# Swaps in an antibody Fv against a PEGA domain-containing protein

The target is a PEGA domain-containing protein from Pseudomonadota: MEYVKITFPTNRLVYIDGEQNGCTNEVLRVDAGSHIFELGNLENYRPSSRKVLVQDTTVLEPLEIAFYRKDA

The starting Fv, numbered sequentially along each chain: VH: QVQLVQSGAEVKKPGASVKVSCKASGYTFTNYLIHWVRQAPGQGLEWMGWINFDNGITNYTQMFQGRVTMTRDTSISTAYMEVSRLRSDDTAVYYCARGTPEVVVSHYFPVWGKGTTVTVSS VL: QSALTQPPSASGSPGQSVTISCTGTSSEVVDIDLVSWYQQHPGKAPKLMIYEASKRASGVPDRFSGSKSGNTASLTVSGLQAEDEADYYCSSKAEGLKYVFGGGTKLTVL

A model of the two together, with the target as the first chain:
Amino acid sequence: MEYVKITFPTNRLVYIDGEQNGCTNEVLRVDAGSHIFELGNLENYRPSSRKVLVQDTTVLEPLEIAFYRKDA
Amino acid sequence: QVQLVQSGAEVKKPGASVKVSCKASGYTFTNYLIHWVRQAPGQGLEWMGWINFDNGITNYTQMFQGRVTMTRDTSISTAYMEVSRLRSDDTAVYYCARGTPEVVVSHYFPVWGKGTTVTVSS
Amino acid sequence: QSALTQPPSASGSPGQSVTISCTGTSSEVVDIDLVSWYQQHPGKAPKLMIYEASKRASGVPDRFSGSKSGNTASLTVSGLQAEDEADYYCSSKAEGLKYVFGGGTKLTVL
């Protein structure tokens, strides 16, 4: 059981491997391994997705995965 | 050079199932999403879903949820797509396609199989 | 109904330029920055021409170009040749790592 925190200036849906799973700026649970992260609601963020190996995390030290506004 | 080799044409009756294979020619040991796209006669391209070749996770378009199963065998670099409870409107050419072997997920399809014609007729 | 809308047909004479549009029906559904374009001749598999709206695939002549403005991506074929007569599809990523194709445009070289 690993922990990630997807960051974005506002709250957005988070998709992990194409499945809806929580929101940005929250600590989310995910299995260890490589995962593809993306946001929902609008397509006004970058990058369009991130493939990240998730390992060696704790709830107090989640892996932070950042997304940014396009042309913010 | 990577090529995708698909299984041969199939003729099926309504209610049957069909399983199409897609084999990478040569070797690969990188993460791919393997996509399946179909095209009915005289119609456009219709994305069906993908399978993550490394971990077997699938993502299907809602239209095919419950009727399609995508699987893979990593030992022979082969992906499979099975459609159950076939109907006449499932008659189509079924393509496999994949992205480039990159760290960032590719959202386009540079490599395609030649297609597998599946005919469903009574 | 597809989330990407293309005109069903387009035409031009040899040597002219033709532009094919691909318009999102909602920005929430598809990412116009990620649009890719495919050429398909009868009986053949699609061939990638343009990716990420404007990048040309390897081996594709520079008379094929892609652009975007607002919620519309465009494929421009300049210096039309008879071999450019084909169906053209746009595609992009949608929410949930799903993918969509436009309905296709039949390009006729007159």

All structures and binding outcomes here are computed predictions, not measurements.

## VH Y32S and VL A94L

VH Y32 in CDR-H1 has no stable target contact, and VL A94 in CDR-L3 grazes target E38 and E43. The variant is predicted to bind more strongly than the starting design and becomes the current lead.

VH S32 now brushes target K51, and VL L94 brushes target L42. Leucine suits that hydrophobic neighbour, but such light contacts do not show which swap helps.

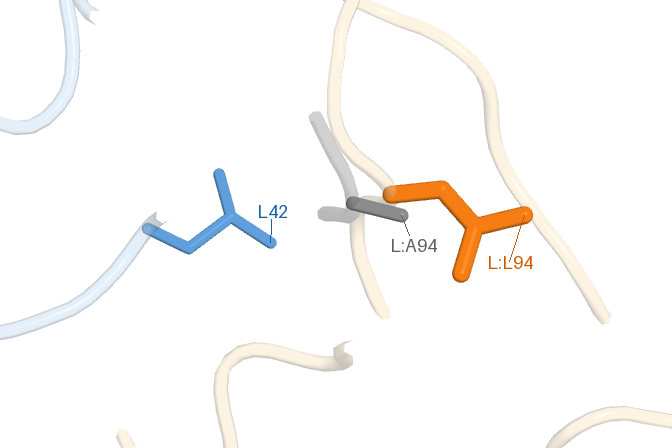
VL A94L beside target L42, with the old side chain gray, the new one orange and the target's residues blue. In every panel, a dashed line is a polar contact in that particular model; the text follows the consensus of the predictions, so the two can differ.

## VL V30A and K93F

VL V30 in CDR-L1 just reaches target L42, while VL K93 in CDR-L3 forms a salt bridge with target E38. With both swaps, the predicted verdict is severely impaired binding.

No reliable pose emerges. Phenylalanine cannot pair with a carboxylate as lysine does, so losing the bridge is a likely cause.

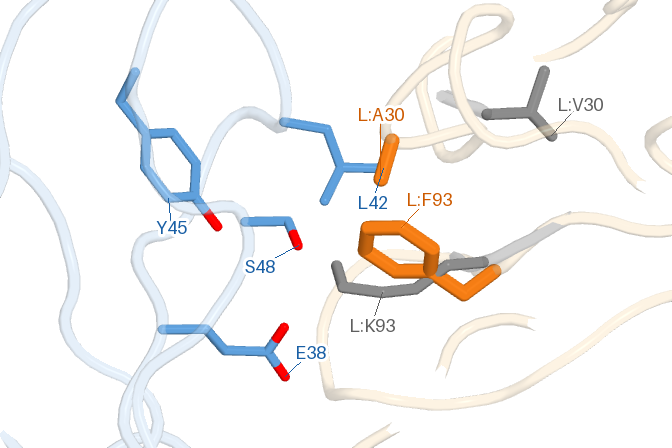
VL K93F and V30A laid onto the earlier design's pose, with target E38, L42, Y45 and S48.

## VH S32D, VL V29T and VL G96D

VH S32 brushes target K51, VL V29 in CDR-L1 rests against target L42, and VL G96 in CDR-L3 skims target Y15, G18 and E38. I expect these swaps to weaken binding greatly.

The complex cannot be modelled with confidence. An aspartate near target E38 may be repelled, though either accompanying swap could also contribute.

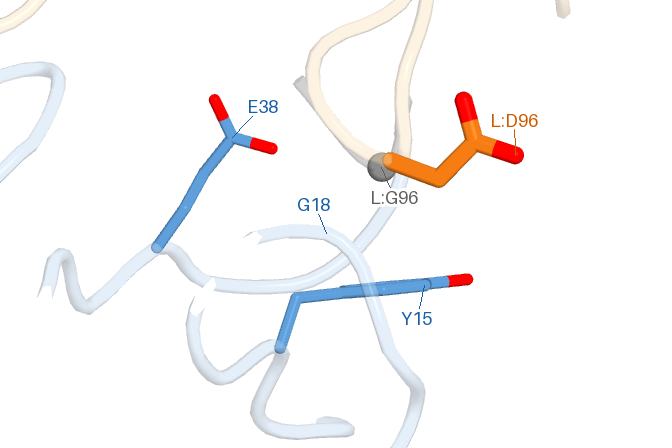
VL G96D with target Y15, G18 and E38.

## VH S32L and VL G96R

Both old residues make only faint contact, VH S32 with target K51 and VL G96 with target Y15, G18 and E38. Carrying these swaps, the modelled complex appears far less stable than the current lead.

VL R96 lies against target Y15 and G18, hydrogen-bonds to the G18 backbone, forms a salt bridge with E19 and bonds to E38 through its own backbone. However, VH L32 makes no lasting contact, VH N31 trades its hydrogen bond to target K51 for packing, and VL E95 leaves target G40. Those losses may outweigh the gains, but the contacts do not clearly explain so large a drop.

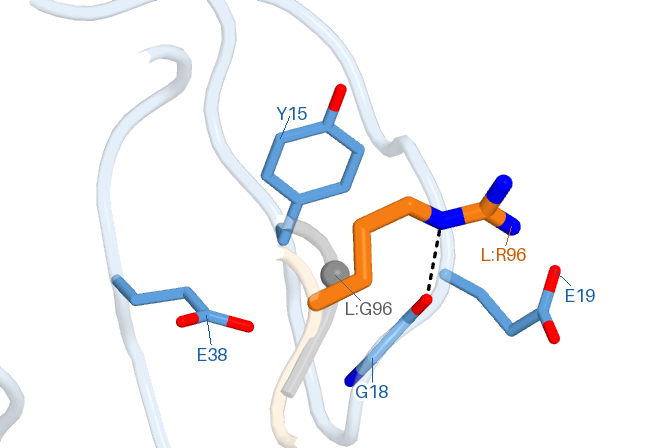
VL G96R with target Y15, G18, E19 and E38.

## VH N55L and VL L97F

VH N55 in CDR-H2 hydrogen-bonds to the backbone of target S34. VL L97 in CDR-L3 sits against target strand residues I36 and E38, and its backbone bonds to E38. The variant is predicted to bind much more weakly than the current lead.

It yields no trustworthy pose. Leucine lacks asparagine's hydrogen-bonding amide, and phenylalanine may be too bulky against the strand.

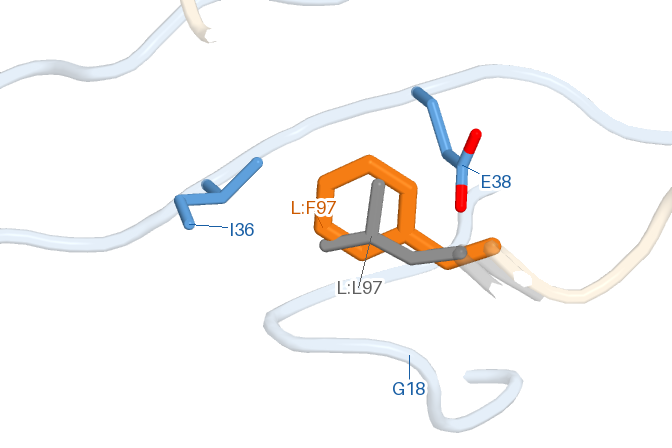
VL L97F with target G18, I36 and E38.

## VH N52G, VL L94V and VL E95G

VH N52 in CDR-H2 grazes target I36, and VL L94 grazes target L42. VL E95 in CDR-L3 packs against target Y15 and G40 and hydrogen-bonds to Y15 and the N41 backbone. With these swaps, the computed verdict is a large loss of binding.

The Fv finds no convincing placement. Glycine at VL 95 removes a well-connected side chain and may loosen the loop, making it the main suspect.

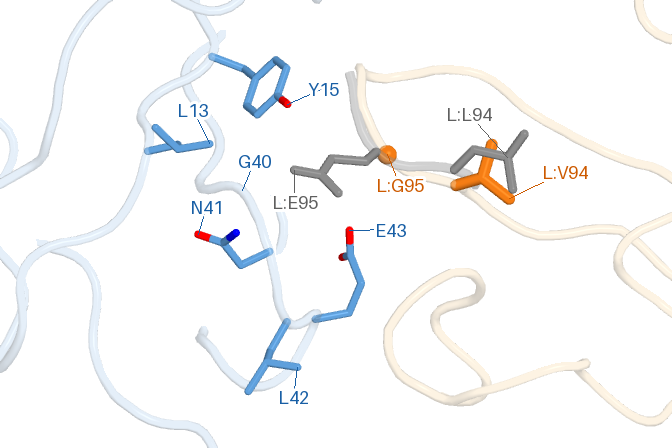
VL E95G and L94V with target Y15, G40, N41 and L42.

## VH V103E, VH V104I and VL V29P

VH V103 and V104 in CDR-H3 have no persistent target contact, while VL V29 rests on target L42. I expect the swaps to strengthen binding, and all three join the current lead.

VH E103 brushes target K51, VH I104 still has no steady partner, and VL P29 only grazes target L42. Nearby, the VH E102 backbone gains a hydrogen bond to target K51, and VH V105 settles against target S49. The benefit may come from a better-seated CDR-H3.

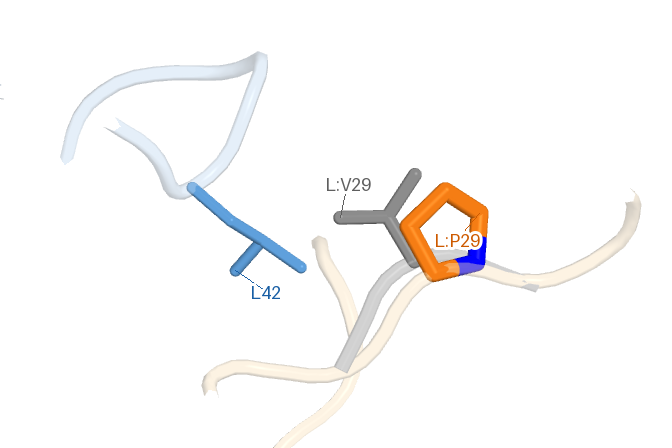
VL V29P beside target L42.

## VL V30G and G96P

VL V30 lightly touches target L42, as VL G96 does target Y15, G18 and E38. With these swaps, the modelled complex looks much less stable than the current lead.

VL P96 presses on target Y15 and E38, VL G30 skims target E43 and K70, and the pose shifts. New contacts form, but hydrogen bonds are lost from VL E95, VH H107 and VH E102 to target Y15, S49 and K51, respectively. Aspartate, arginine and proline at VL 96 all accompany large losses, suggesting that glycine's size or flexibility matters, although none is tested alone.

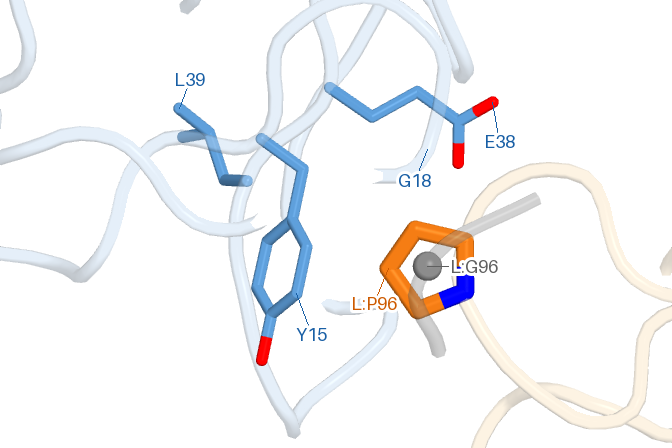
VL G96P with target Y15, G18, E38 and L39.

## VH N52Y, VH G99D and VL L34Q

In the current lead, neither VH N52 nor VH G99 in CDR-H3 holds a target contact, and VL L34 in CDR-L1 just reaches target S48. The variant is predicted to bind more strongly and becomes the current lead.

VH Y52 lies across target S34, H35 and I36, VH D99 forms a salt bridge with target K51, and VL Q34 still grazes target S48. The backbones of VH T100 and E103 gain hydrogen bonds to target K51, and VH I104 meets target P47, while VH V105 leaves target I36. Covering the strand with a ring and pairing the lysine's charge both plausibly help.

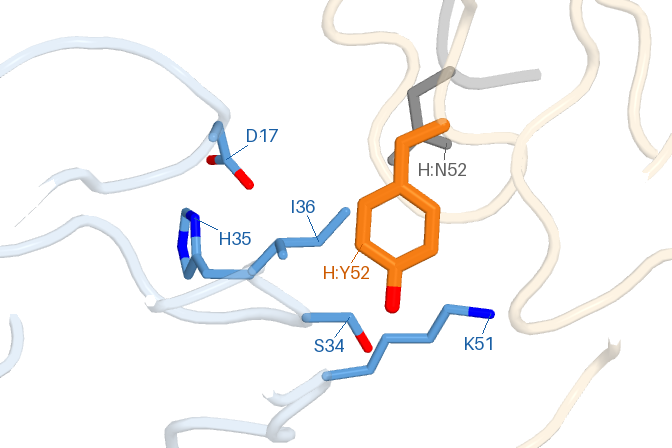
VH N52Y with target D17, S34, H35, I36 and K51.

## VH L33I

VH L33 in CDR-H1 rests against target I36. With isoleucine, the predicted verdict is essentially unchanged binding, so the swap is not kept.

VH I33 retains target I36 and adds K51. VH Y52 also reaches target K51, and VL L97 reaches target D17 and G18. Either aliphatic side chain seems adequate, and the extra packing brings no evident benefit.

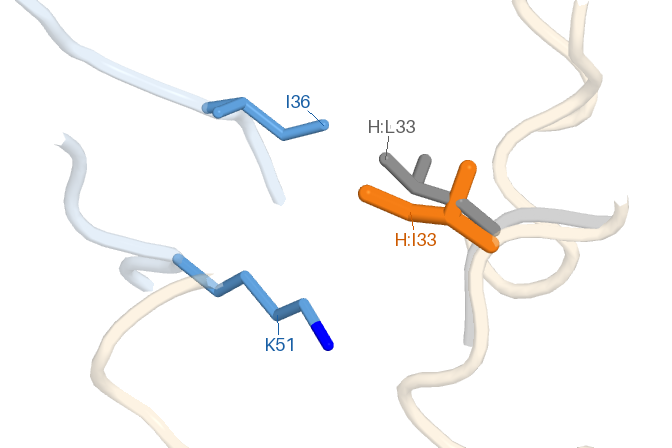
VH L33I with target I36 and K51.

## VL I32Y

VL I32 in CDR-L1 makes no consistent contact with the target. I expect tyrosine to strengthen binding, and it enters the current lead.

VL Y32 has no regular target partner either, so contacts do not explain the gain. An effect on loop shape is one possibility.

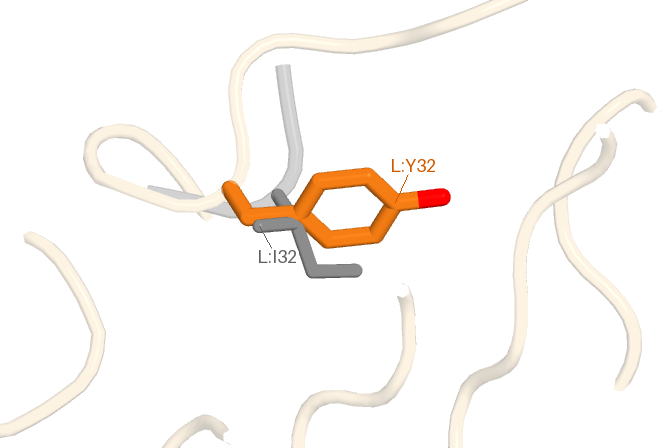
VL I32Y, with no target residue close enough to draw.

## VH E103N, VL D33W and VL E95I

VH E103 bonds backbone to backbone with target K51, and VL D33 in CDR-L1 forms a salt bridge with target K70. VL E95 hydrogen-bonds to target Y15 and N41 and packs against Y15, G40 and L42. Carrying these swaps, the modelled complex appears far less stable than the current lead.

VH N103 only brushes target K51, VL W33 leans on target K70, and VL I95 lies against target Y15, G40 and N41. VH V105 also loses its hold on target S49. Packing appears to be a poor substitute for these polar interactions, though each swap's share is unknown.

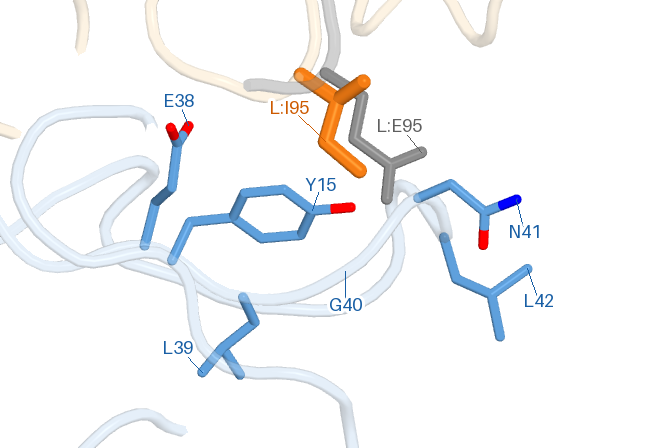
VL E95I with target Y15, G40, N41 and L42.

## VH Y52N

VH Y52 covers target S34, H35 and I36, and this swap restores the starting residue. The variant is predicted to bind more weakly than the current lead.

VH N52 merely grazes target I36, and VH V105 loses its backbone pairing with target S49. This isolates a contribution from the tyrosine, probably because its ring spans a surface that asparagine cannot.

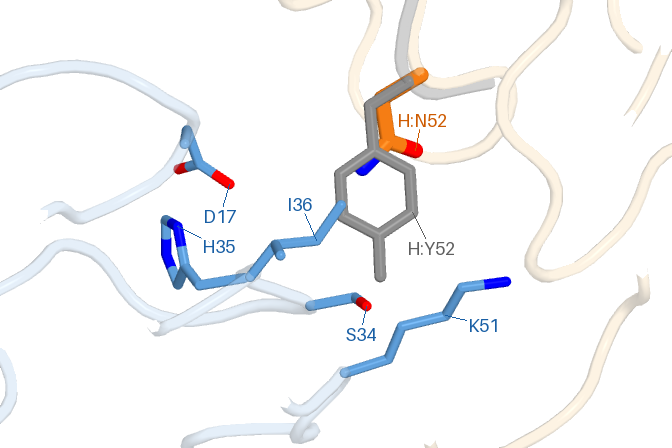
VH Y52N with target D17, S34, H35, I36 and K51.

## VH W50N, VL D33W and VL L97F

VH W50 in CDR-H2 rests on target D17, VL D33 pairs with target K70, and VL L97 holds target I36 and E38. If all three are swapped, the computed verdict is a steep decline in binding.

No dependable pose results. Both variants containing VL L97F behave this way, which hints at crowding, but losing the tryptophan's surface or the salt bridge could also be responsible.

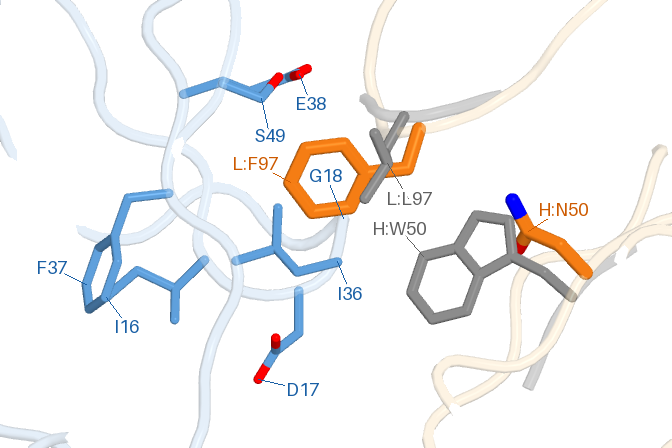
VL L97F and VH W50N with target D17, G18, I36 and E38.

## VL K93A

VL K93 forms the salt bridge with target E38. I expect alanine to weaken binding greatly, so the current lead stands.

VL A93 only skims target L42, and VH H107 loses its hydrogen bond to target S48. Consistent with the variant containing VL K93F, this suggests that the lysine's charge pairing is central and may also steady neighbouring contacts.

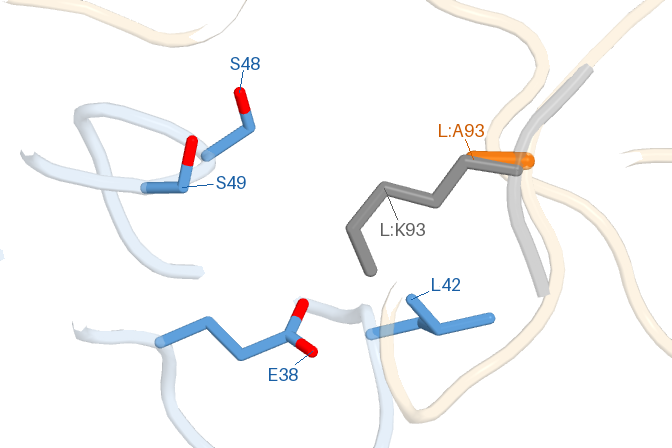
VL K93A with target E38, L42, S48 and S49.

## The resulting design and what the predictions favor

The best design carries VH Y32S, N52Y, G99D, V103E and V104I with VL V29P, I32Y, L34Q and A94L. It is predicted to bind far better than the start, with a confidently modelled interface.

Its sequence: VH: QVQLVQSGAEVKKPGASVKVSCKASGYTFTNSLIHWVRQAPGQGLEWMGWIYFDNGITNYTQMFQGRVTMTRDTSISTAYMEVSRLRSDDTAVYYCARDTPEEIVSHYFPVWGKGTTVTVSS VL: QSALTQPPSASGSPGQSVTISCTGTSSEPVDYDQVSWYQQHPGKAPKLMIYEASKRASGVPDRFSGSKSGNTASLTVSGLQAEDEADYYCSSKLEGLKYVFGGGTKLTVL

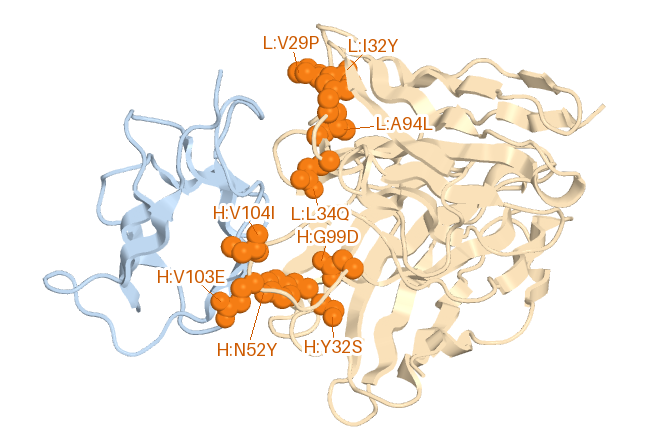
The final complex, with the target pale blue, the binder pale orange and side chains that differ from the start as orange spheres.

The predictions favor complementary charges, most clearly lysine at VL 93 opposite target E38. Aspartates at VH 99 and VL 33 pair with target K51 and K70, although neither is tested alone. Hydrogen bonds surround these pairs: VL E95 engages target Y15 and N41, VH N55 engages target S34, VH H107 engages target S48 and S49, and the CDR-H3 backbone engages target S49 and K51.

Along the target strand from S34 to E38, the predictions favor tyrosine at VH 52 and accept leucine or isoleucine at VH 33, with leucine retained at VL 97. They also favor tyrosine at VL 32, for no visible reason.

They argue against removing the charge at VL 93 and, on evidence from combined swaps, against replacing glycine at VL 96, enlarging VL 97 or exchanging polar partners for hydrophobic bulk. Added contacts alone do not reliably improve predicted binding.